This site on aspartate 1-decarboxylase poses a mixed chemical problem: a binder must cover hydrophobic side chains while accommodating nearby charges and the exposed backbone of an acidic C-terminal tail.

Target sequence: MHLRLLKSKLHKATVTETVLDYHGSVTIDEDLMEAVGLLASEVVTIANLSTGQRAETYVIRGQRGSGIIGLNGAVARLAEPGDRIIVFSYAFLTPDEVASHQPRVAILDEHNAVVERWEEPSVS

Starting minibinder, 86 residues in four helices: GKDADISRETFKEFLRYAKQYTYALMHGLPKDIRERFRREFFEFAKKHGMSERAVRFVFNMAMAMLMGVPLTAEEVYEMFQEVFNQ

In silico complex, binder last:
């Protein structure tokens, strides 16, 4: 049996650009990708906090350190620059794998700087 | 293992603390509320001698339930026993 668990999340990302005439994708600053373990071509869900709309698309790398969060193609219609969104993906895990799984979540400010991360569960 | 010694009733209480904490995380509740719920969850785990693996399992299962995985607390307890009673 495989369970669908949260793998990666960028919480309250600010959309920096929209590019309608391009392949459907989301461009994400590579530093942000690394912060939460997102890979190029990984399918993510985009949820717009301003409108409640959601869509799935795949990740492409943005310039490291730029703070870019770009919505391309059809998903560009979900938002305007300045909108706050959630970007997240799932892992499909066996019950045994759940005991070692660590979801990676970053909370962003309006400039897409990481201001908080979820801490690793610990009893020490 | 010792993790598997937890009773069904105590496990469901552990899961309830985990759901409270994961709810606060997922919905971005105020930091002081999130820290209080985190502390309550980890203190419960320490009180009952739960390993780091058990804490991760229960935390992740609580999050999965909140994200819409259709599991009951009884089913989560049964999975816990399968994983930790080996």
């Amino acid at each position: 049996m495989h369970l669908r668990l949260l793998k990666s999340k960028l919480h309250k990302a600010t959309v920096t650009e929209t590019v309608l005439d391009y392949h459907g994708s989301v461009t994400i600053d590579e530093d942000l990708m690394e912060a939460v373990g997102l890979l190029a071509s990984e399918v993510v869900t985009i949820a717009n906090l301003s409108t409640g709309q959601r869509a799935e698309t795949y990740v492409i790398r943005g310039q490291r350190g730029s703070g870019i969060i770009g919505l391309n193609g059809a998903v560009a219609r979900l938002a305007e620059p300045g909108d706050r969104i959630i970007v997240f993906s799932y892992a499909f895990l066996t019950p045994d794998e759940v005991a070692s799984h660590q979801p990676r979540v970053a909370i962003l400010d309006e400039h897409n700087a990481v201001v908080e991360r979820w801490e690793e569960p610990s009893v020490s | 293992g010792k993790d598997a010694d937890i009773s069904r009733e105590t496990f469901k209480e552990f899961l309830r603390y985990a759901k409270q904490y994961t709810y606060a995380l997922m919905h971005g509740l105020p930091k002081d509320i999130r820290e209080r719920f985190r502390r309550e969850f980890f203190e419960f785990a320490k009180k009952h001698g739960m390993s780091e693996r058990a804490v991760r399992f229960v935390f992740n299962m609580a999050m999965a339930m909140l994200m819409g995985v259709p599991l009951t607390a009884e089913e989560v307890y049964e999975m816990f026993q399968e994983v930790f009673n080996q």

All structures here are computer models, and the effects on binding are predicted from them, not measured. Each mutant is compared with the template, the best design so far. Replacements are always in the binder, and the partners a binder residue touches are always in the target.

## Mutant 1: position 53

Problem: Arg53 in helix 3 rests against target Ala99. What does p.Arg53Ile do?

Solution: Predicted binding is reduced. Isoleucine only grazes Ala99, and binder Arg56 loses its Ser100 contact and its hydrogen bond to Gln102. The shorter, branched side chain probably lacks the necessary reach.

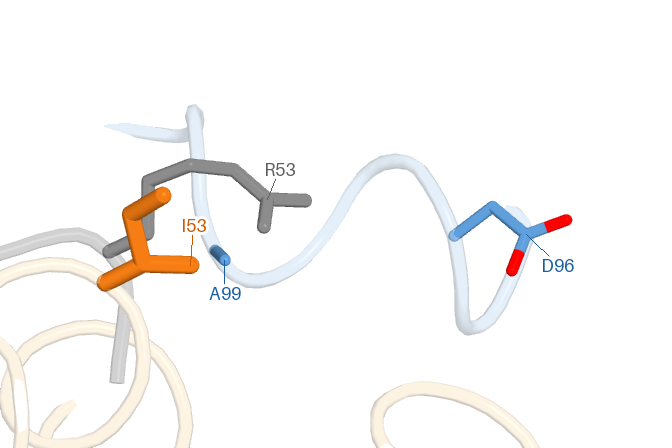
Replacement p.Arg53Ile near target Asp96 and Ala99, with the old side chain gray, the new one orange and target residues blue. Dashes in these pictures mark polar contacts in a single prediction; the description keeps to bonds found in a majority of the models.

## Mutant 2: position 79

Problem: Met79 in helix 4 touches target Met1. How does p.Met79Tyr fare?

Solution: The calculation disfavors it. Tyrosine keeps Met1 and adds Pro95, while binder Arg56 loses Ser100. A rigid ring may fit here less comfortably than an aliphatic chain.

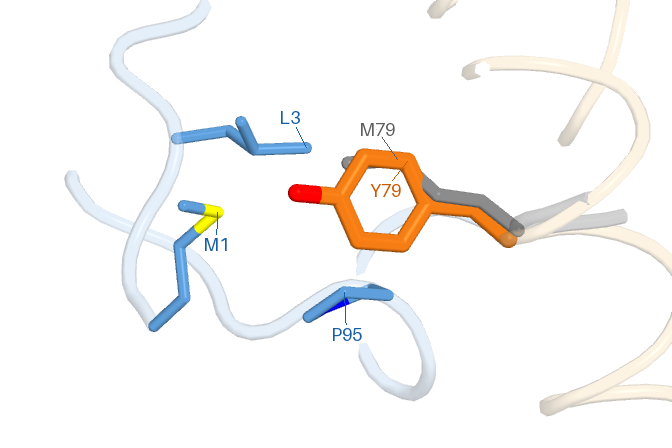
Replacement p.Met79Tyr with target Met1, Leu3 and Pro95.

## Mutant 3: position 42

Problem: Phe42 in helix 2 lies against Pro121 and Ser122 of the target's tail. What follows from p.Phe42Val?

Solution: Predicted binding is improved, and this becomes the template. Valine keeps both partners and adds Val123. Binder Tyr21 and Phe41 now reach Pro121, and Tyr21 hydrogen-bonds to the Glu119 backbone. Removing the bulky ring probably lets the tail settle closer.

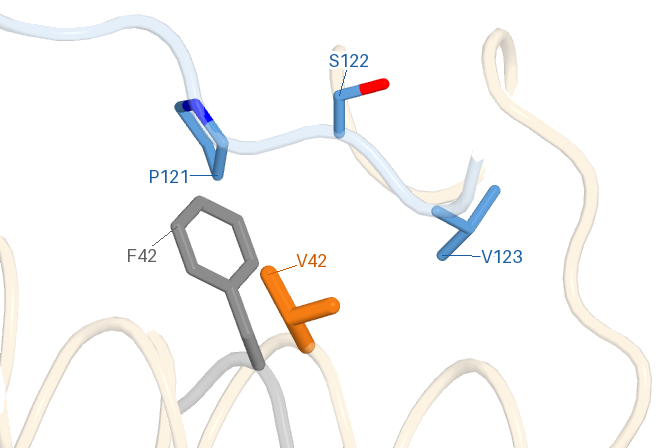
Replacement p.Phe42Val with target Pro121, Ser122 and Val123.

## Mutant 4: positions 35, 52 and 55

Problem: Binder Glu35 sits near the like-charged Glu119, Glu52 hydrogen-bonds along Ser122 to Ser124, and Val55 touches Pro121. What do p.Glu35Gln, p.Glu52Ala and p.Val55Leu do together?

Solution: The predicted loss is large. Gln35 has no stable partner, Ala52 only brushes Val123, and Leu55 spreads along the tail as binder Tyr21 and Val42 lose Pro121. The missing hydrogen bonds and possible crowding likely outweigh any relief of repulsion.

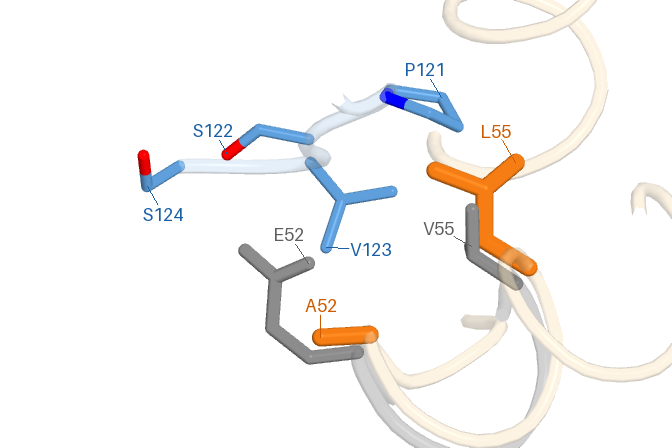
Replacements p.Glu52Ala and p.Val55Leu with target Pro121 to Ser124.

## Mutant 5: positions 53, 64 and 83

Problem: Binder Arg53 now forms a salt bridge with Asp96, Ala64 touches Leu5, and Val83 meets Pro95 and Asp96. What about p.Arg53Val, p.Ala64Tyr and p.Val83Arg?

Solution: Predicted binding is sharply reduced. The binder cannot be placed reliably, so no contacts explain the result. Crowding by tyrosine is one possibility.

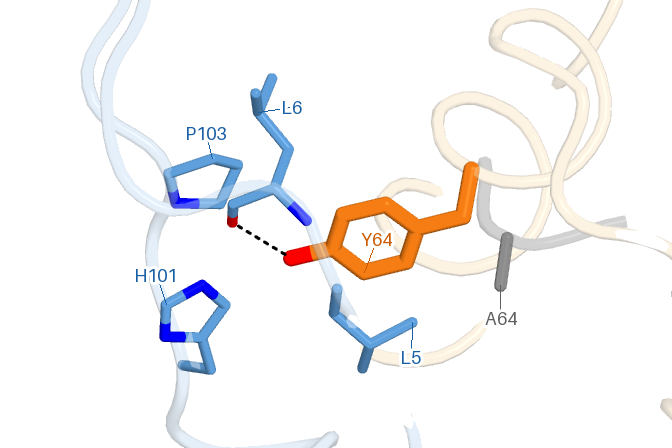
Replacement p.Ala64Tyr with target Leu5, Leu6, His101 and Pro103.

## Mutant 6: positions 56 and 60

Problem: In helix 3, Arg56 pairs with target Glu120, and Asn60 hydrogen-bonds to the backbone of Val98 and His101. How do p.Arg56Thr and p.Asn60Ile fare?

Solution: They are predicted to diminish binding. Thr56 touches only Ala99, and Ile60 meets Val98, His101 and Pro103 with a side chain that cannot hydrogen-bond. Nonpolar contact seems a poor substitute for the lost polar links.

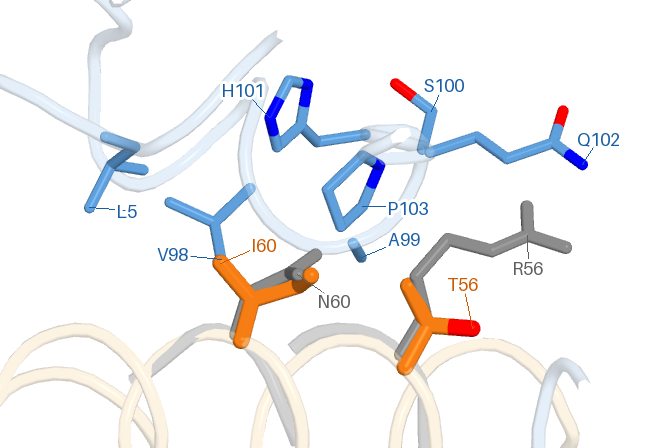
Replacements p.Arg56Thr and p.Asn60Ile with target Leu5 and Val98 to Pro103.

## Mutant 7: position 83

Problem: Val83 in helix 4 sits against target Pro95 and Asp96. What is the effect of p.Val83Trp?

Solution: The calculation strongly disfavors it. Tryptophan retains only Pro95, and binder Arg53 loses its salt bridge to Asp96. The large ring probably pushes this target helix away.

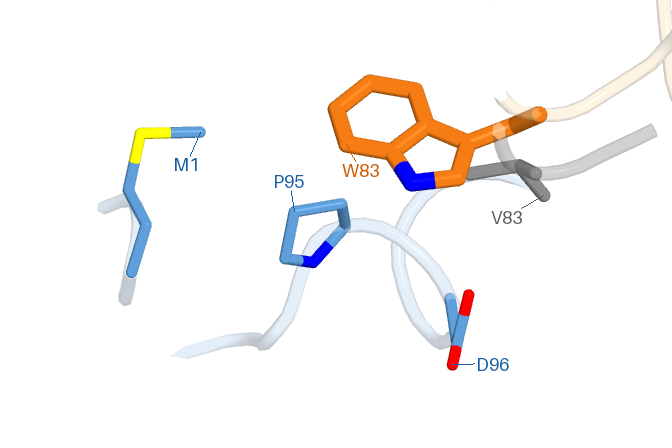
Replacement p.Val83Trp with target Met1, Pro95 and Asp96.

## Mutant 8: positions 38 and 46

Problem: In helix 2, Arg38 touches target Glu119 and Lys46 touches Val123. What comes of p.Arg38Val with p.Lys46Glu?

Solution: The result is a predicted loss. Val38 meets Pro121 and Glu46 hydrogen-bonds to Ser124, but binder Val42 loses Pro121 and binder Glu52 loses its bond to Ser122. The new contacts may displace better ones.

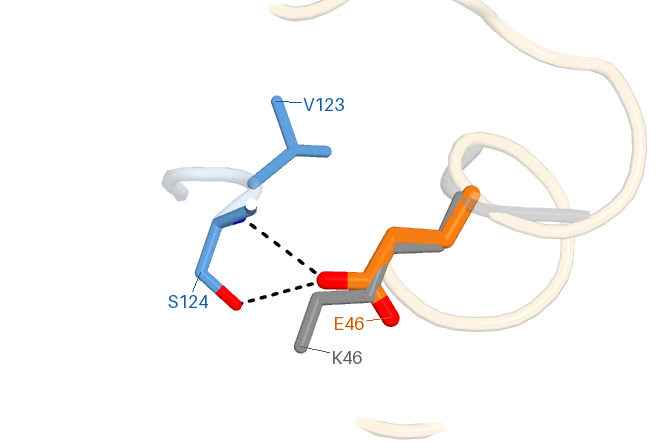
Replacement p.Lys46Glu with target Val123 and Ser124.

## Mutant 9: positions 56, 59 and 67

Problem: Binder Arg56 pairs with Glu120, Phe59 touches Pro121, and Met67 covers Leu6 and Tyr90. What do p.Arg56Asn, p.Phe59Leu and p.Met67Leu do?

Solution: Predicted binding is reduced. Asn56 bonds to the Ala99 and His101 backbone and Leu59 keeps Pro121, but Leu67 hardly reaches its partners. The lost salt bridge and looser packing may both contribute.

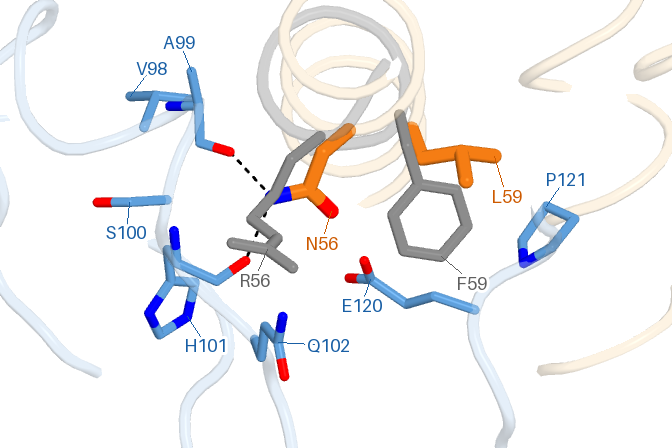
Replacements p.Arg56Asn and p.Phe59Leu with target Ala99, His101, Glu120 and Pro121.

## Mutant 10: positions 26, 29 and 33

Problem: Binder Met26 leans on Trp118, while Leu29 and Ile33 have no lasting target contact. What about p.Met26Asp, p.Leu29Asp and p.Ile33Tyr?

Solution: Predicted binding is essentially unchanged, so the template stays. Asp26 forms a salt bridge with Lys9, and the other two remain unengaged. The charge pair may offset lost packing, including that of binder Met63 against Leu6 and Pro103.

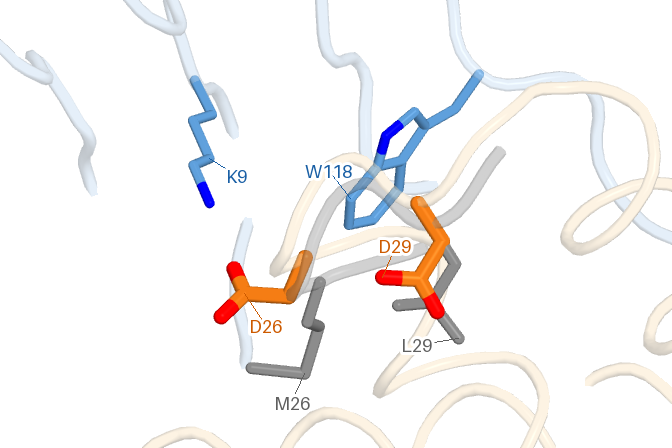
Replacements p.Met26Asp and p.Leu29Asp with target Lys9 and Trp118.

## Mutant 11: positions 69 and 79

Problem: Val69, in a binder loop, skims Leu3 and Arg4, and Met79 touches Met1. How do p.Val69Leu and p.Met79Leu fare?

Solution: They bring a predicted gain and are carried forward. Leu69 settles against Leu3, and Leu79 keeps Met1. Longer hydrophobic reach at 69 is a plausible cause, though neither replacement is tested alone.

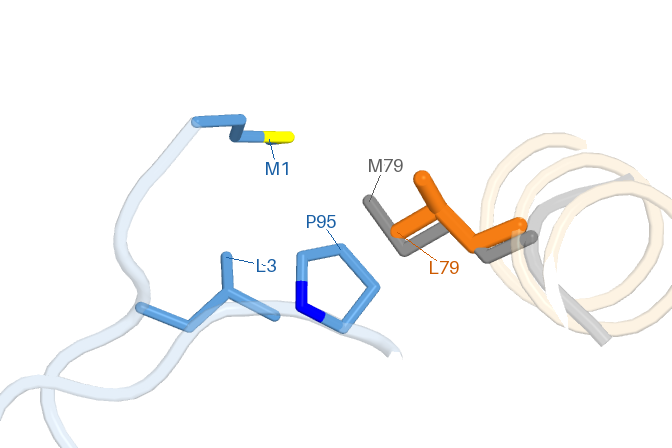
Replacement p.Met79Leu with target Met1, Leu3 and Pro95.

## Mutant 12: position 61

Problem: Met61 in helix 3 contacts target Leu3 and Val98. What does p.Met61Leu do?

Solution: Predicted binding stays about level, and the replacement is not kept. Leucine holds only Val98, suggesting that the Leu3 contact is dispensable from this position.

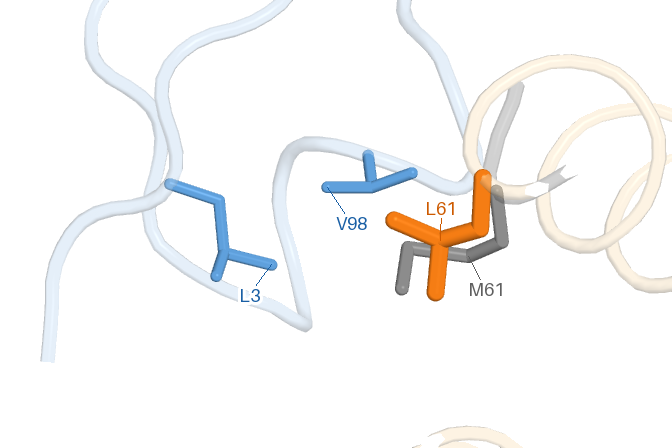
Replacement p.Met61Leu with target Leu3 and Val98.

## Mutant 13: position 82

Problem: Glu82 in helix 4 has no persistent target partner. What follows from p.Glu82Gln?

Solution: The calculation shows no clear preference, and the template stands. Glutamine is equally unengaged, so this charge probably matters little.

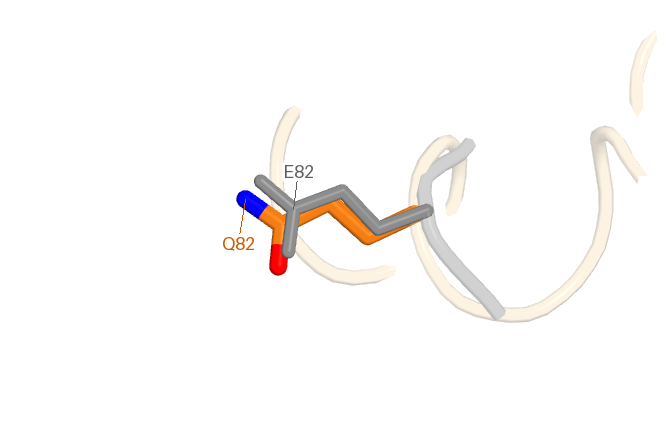
Replacement p.Glu82Gln, with no target residue close enough to draw.

## Mutant 14: positions 28, 61 and 64

Problem: Binder loop residue Gly28 has no stable partner, Met61 touches Leu3 and Val98, and Ala64 grazes Arg4 and Leu5. What do p.Gly28Glu, p.Met61Leu and p.Ala64Gly do?

Solution: They are predicted to boost binding, and all three enter the template. Glu28 hydrogen-bonds to His11 and forms a salt bridge with Lys12. Leu61 meets Leu5 and Val98, while Gly64 skims Leu5. Since p.Met61Leu alone is neutral, the new polar anchor is a likely cause, although glycine may contribute.

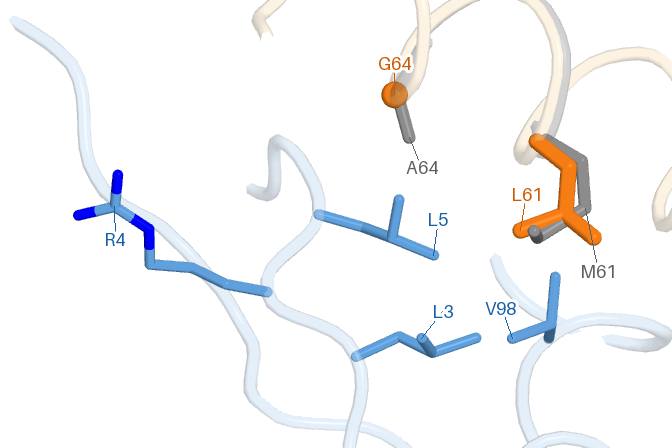
Replacements p.Met61Leu and p.Ala64Gly with target Leu3, Arg4, Leu5 and Val98.

## Mutant 15: positions 52 and 67

Problem: Binder Glu52 bonds along Ser122 to Ser124, and Met67 covers Leu6 and Tyr90. What about p.Glu52Gln with p.Met67Ile?

Solution: Predicted binding is about the same, and neither is kept. Gln52 hydrogen-bonds to Glu120 and the backbone of Pro121 and Val123, while Ile67 just brushes Tyr90. Hydrogen bonding at 52 may matter more than negative charge.

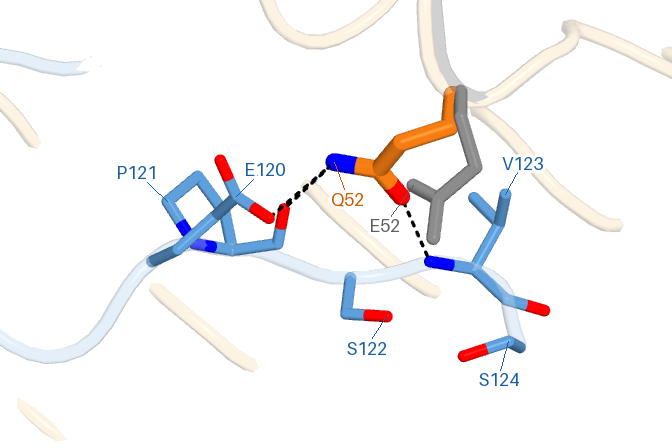
Replacement p.Glu52Gln with target Glu120 to Ser124.

## Mutant 16: positions 52 and 55

Problem: Binder Glu52 holds the tail's tip, and Val55 touches Pro121. How do p.Glu52Arg and p.Val55Thr fare?

Solution: The pair is disfavored by the calculation. Both new residues contact only Ser122, and binder Tyr21 and Val42 lose Pro121. A longer cation and a more polar neighbor probably unseat the tail.

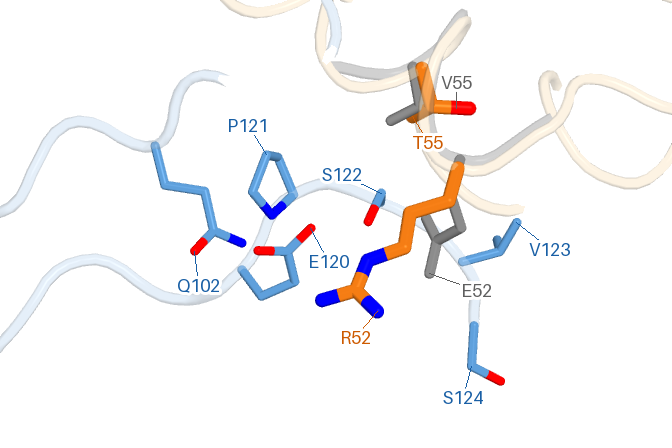
Replacements p.Glu52Arg and p.Val55Thr with target Gln102 and Glu120 to Ser124.

## Mutant 17: positions 21, 28 and 56

Problem: Binder Tyr21 holds Glu119 and Pro121, Glu28 engages His11 and Lys12, and Arg56 touches Ala99, Ser100 and Gln102. What comes of p.Tyr21Arg, p.Glu28Lys and p.Arg56Ile?

Solution: A predicted loss follows. Arg21 disengages, Lys28 switches to Ile107 and a salt bridge with Glu116, and Ile56 loses Gln102. The new charge pair apparently cannot repay the lost anchors.

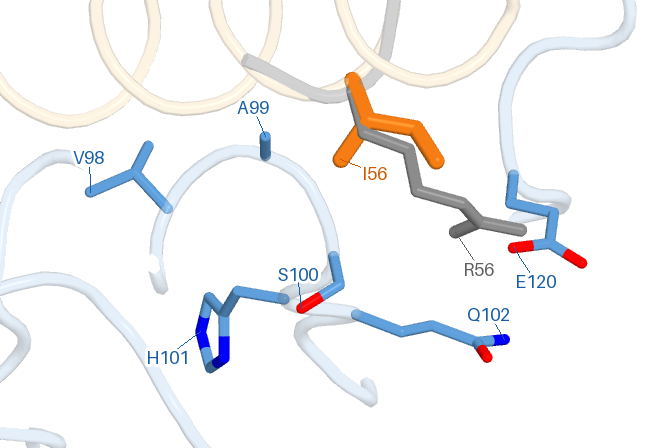
Replacement p.Arg56Ile with target Val98 to Gln102 and Glu120.

## Mutant 18: position 46

Problem: Lys46 in helix 2 rests on target Val123. What does p.Lys46Arg do?

Solution: Predicted binding is effectively unchanged, so lysine stays. Arginine adds hydrogen bonds to the Val123 and Ser124 backbone, which may be worth little at a chain end where water competes.

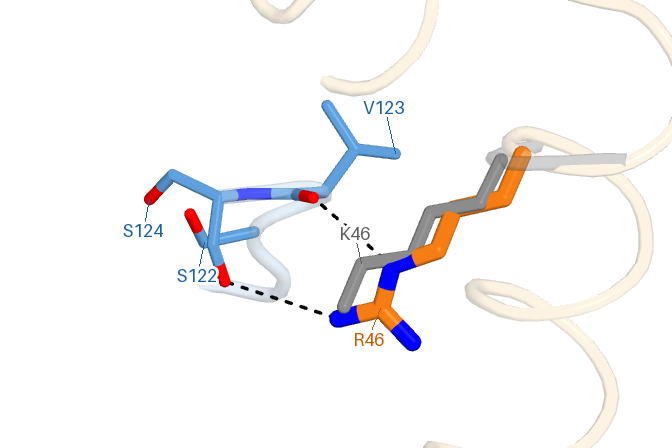
Replacement p.Lys46Arg with target Ser122, Val123 and Ser124.

## Mutant 19: positions 38 and 53

Problem: Binder Arg38 touches Glu119 and bonds to the Glu120 backbone, while Arg53 meets Ala99. What about p.Arg38Pro with p.Arg53Tyr?

Solution: They are predicted to diminish binding. Tyr53 keeps Ala99, but Pro38 has no stable partner, and binder Val42 loses Pro121 and Ser122. Proline may also distort helix 2.

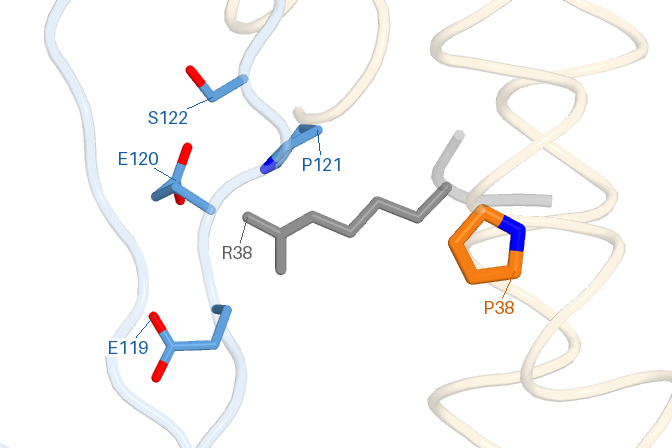
Replacement p.Arg38Pro with target Glu119 to Ser122.

## What the target wants

The best design is mutant 14, whose predicted binding is greatly improved over the start. It carries p.Gly28Glu, p.Phe42Val, p.Met61Leu, p.Ala64Gly, p.Val69Leu and p.Met79Leu.

Final sequence: GKDADISRETFKEFLRYAKQYTYALMHELPKDIRERFRREFVEFAKKHGMSERAVRFVFNLAMGMLMGLPLTAEEVYELFQEVFNQ

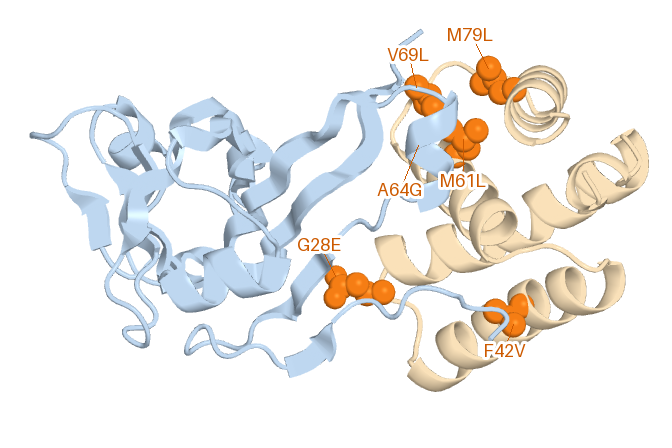
The final complex, with the target pale blue, the binder pale orange and side chains that differ from the start as orange spheres.

Along the target's tail, the predictions favor a compact binder Val42, with Tyr21, Phe41, Val55 and Phe59 around target Pro121. Binder Arg38 and a glutamate or glutamine at 52 supply hydrogen bonds.

On the hydrophobic surface, they favor aliphatic binder residues: 25 and 63 against Trp118, 61 against Val98, 67 against Leu6 and Tyr90, and leucines at 69 and 79 against Leu3 and Met1. Binder positions 64 and 83 stay small. The favored polar anchors are binder Glu28, facing His11 and Lys12, and Asn60, facing the target backbone, with arginines retained at 53 and 56.

The predictions argue against bulky aromatics at binder positions 42, 79 and 83. Less certainly, because those replacements come in groups, they also disfavor proline at 38 and stripping the polar side chains at 52 or 60. Added contacts tend to bring no predicted gain when they dislodge the packing around target Pro121.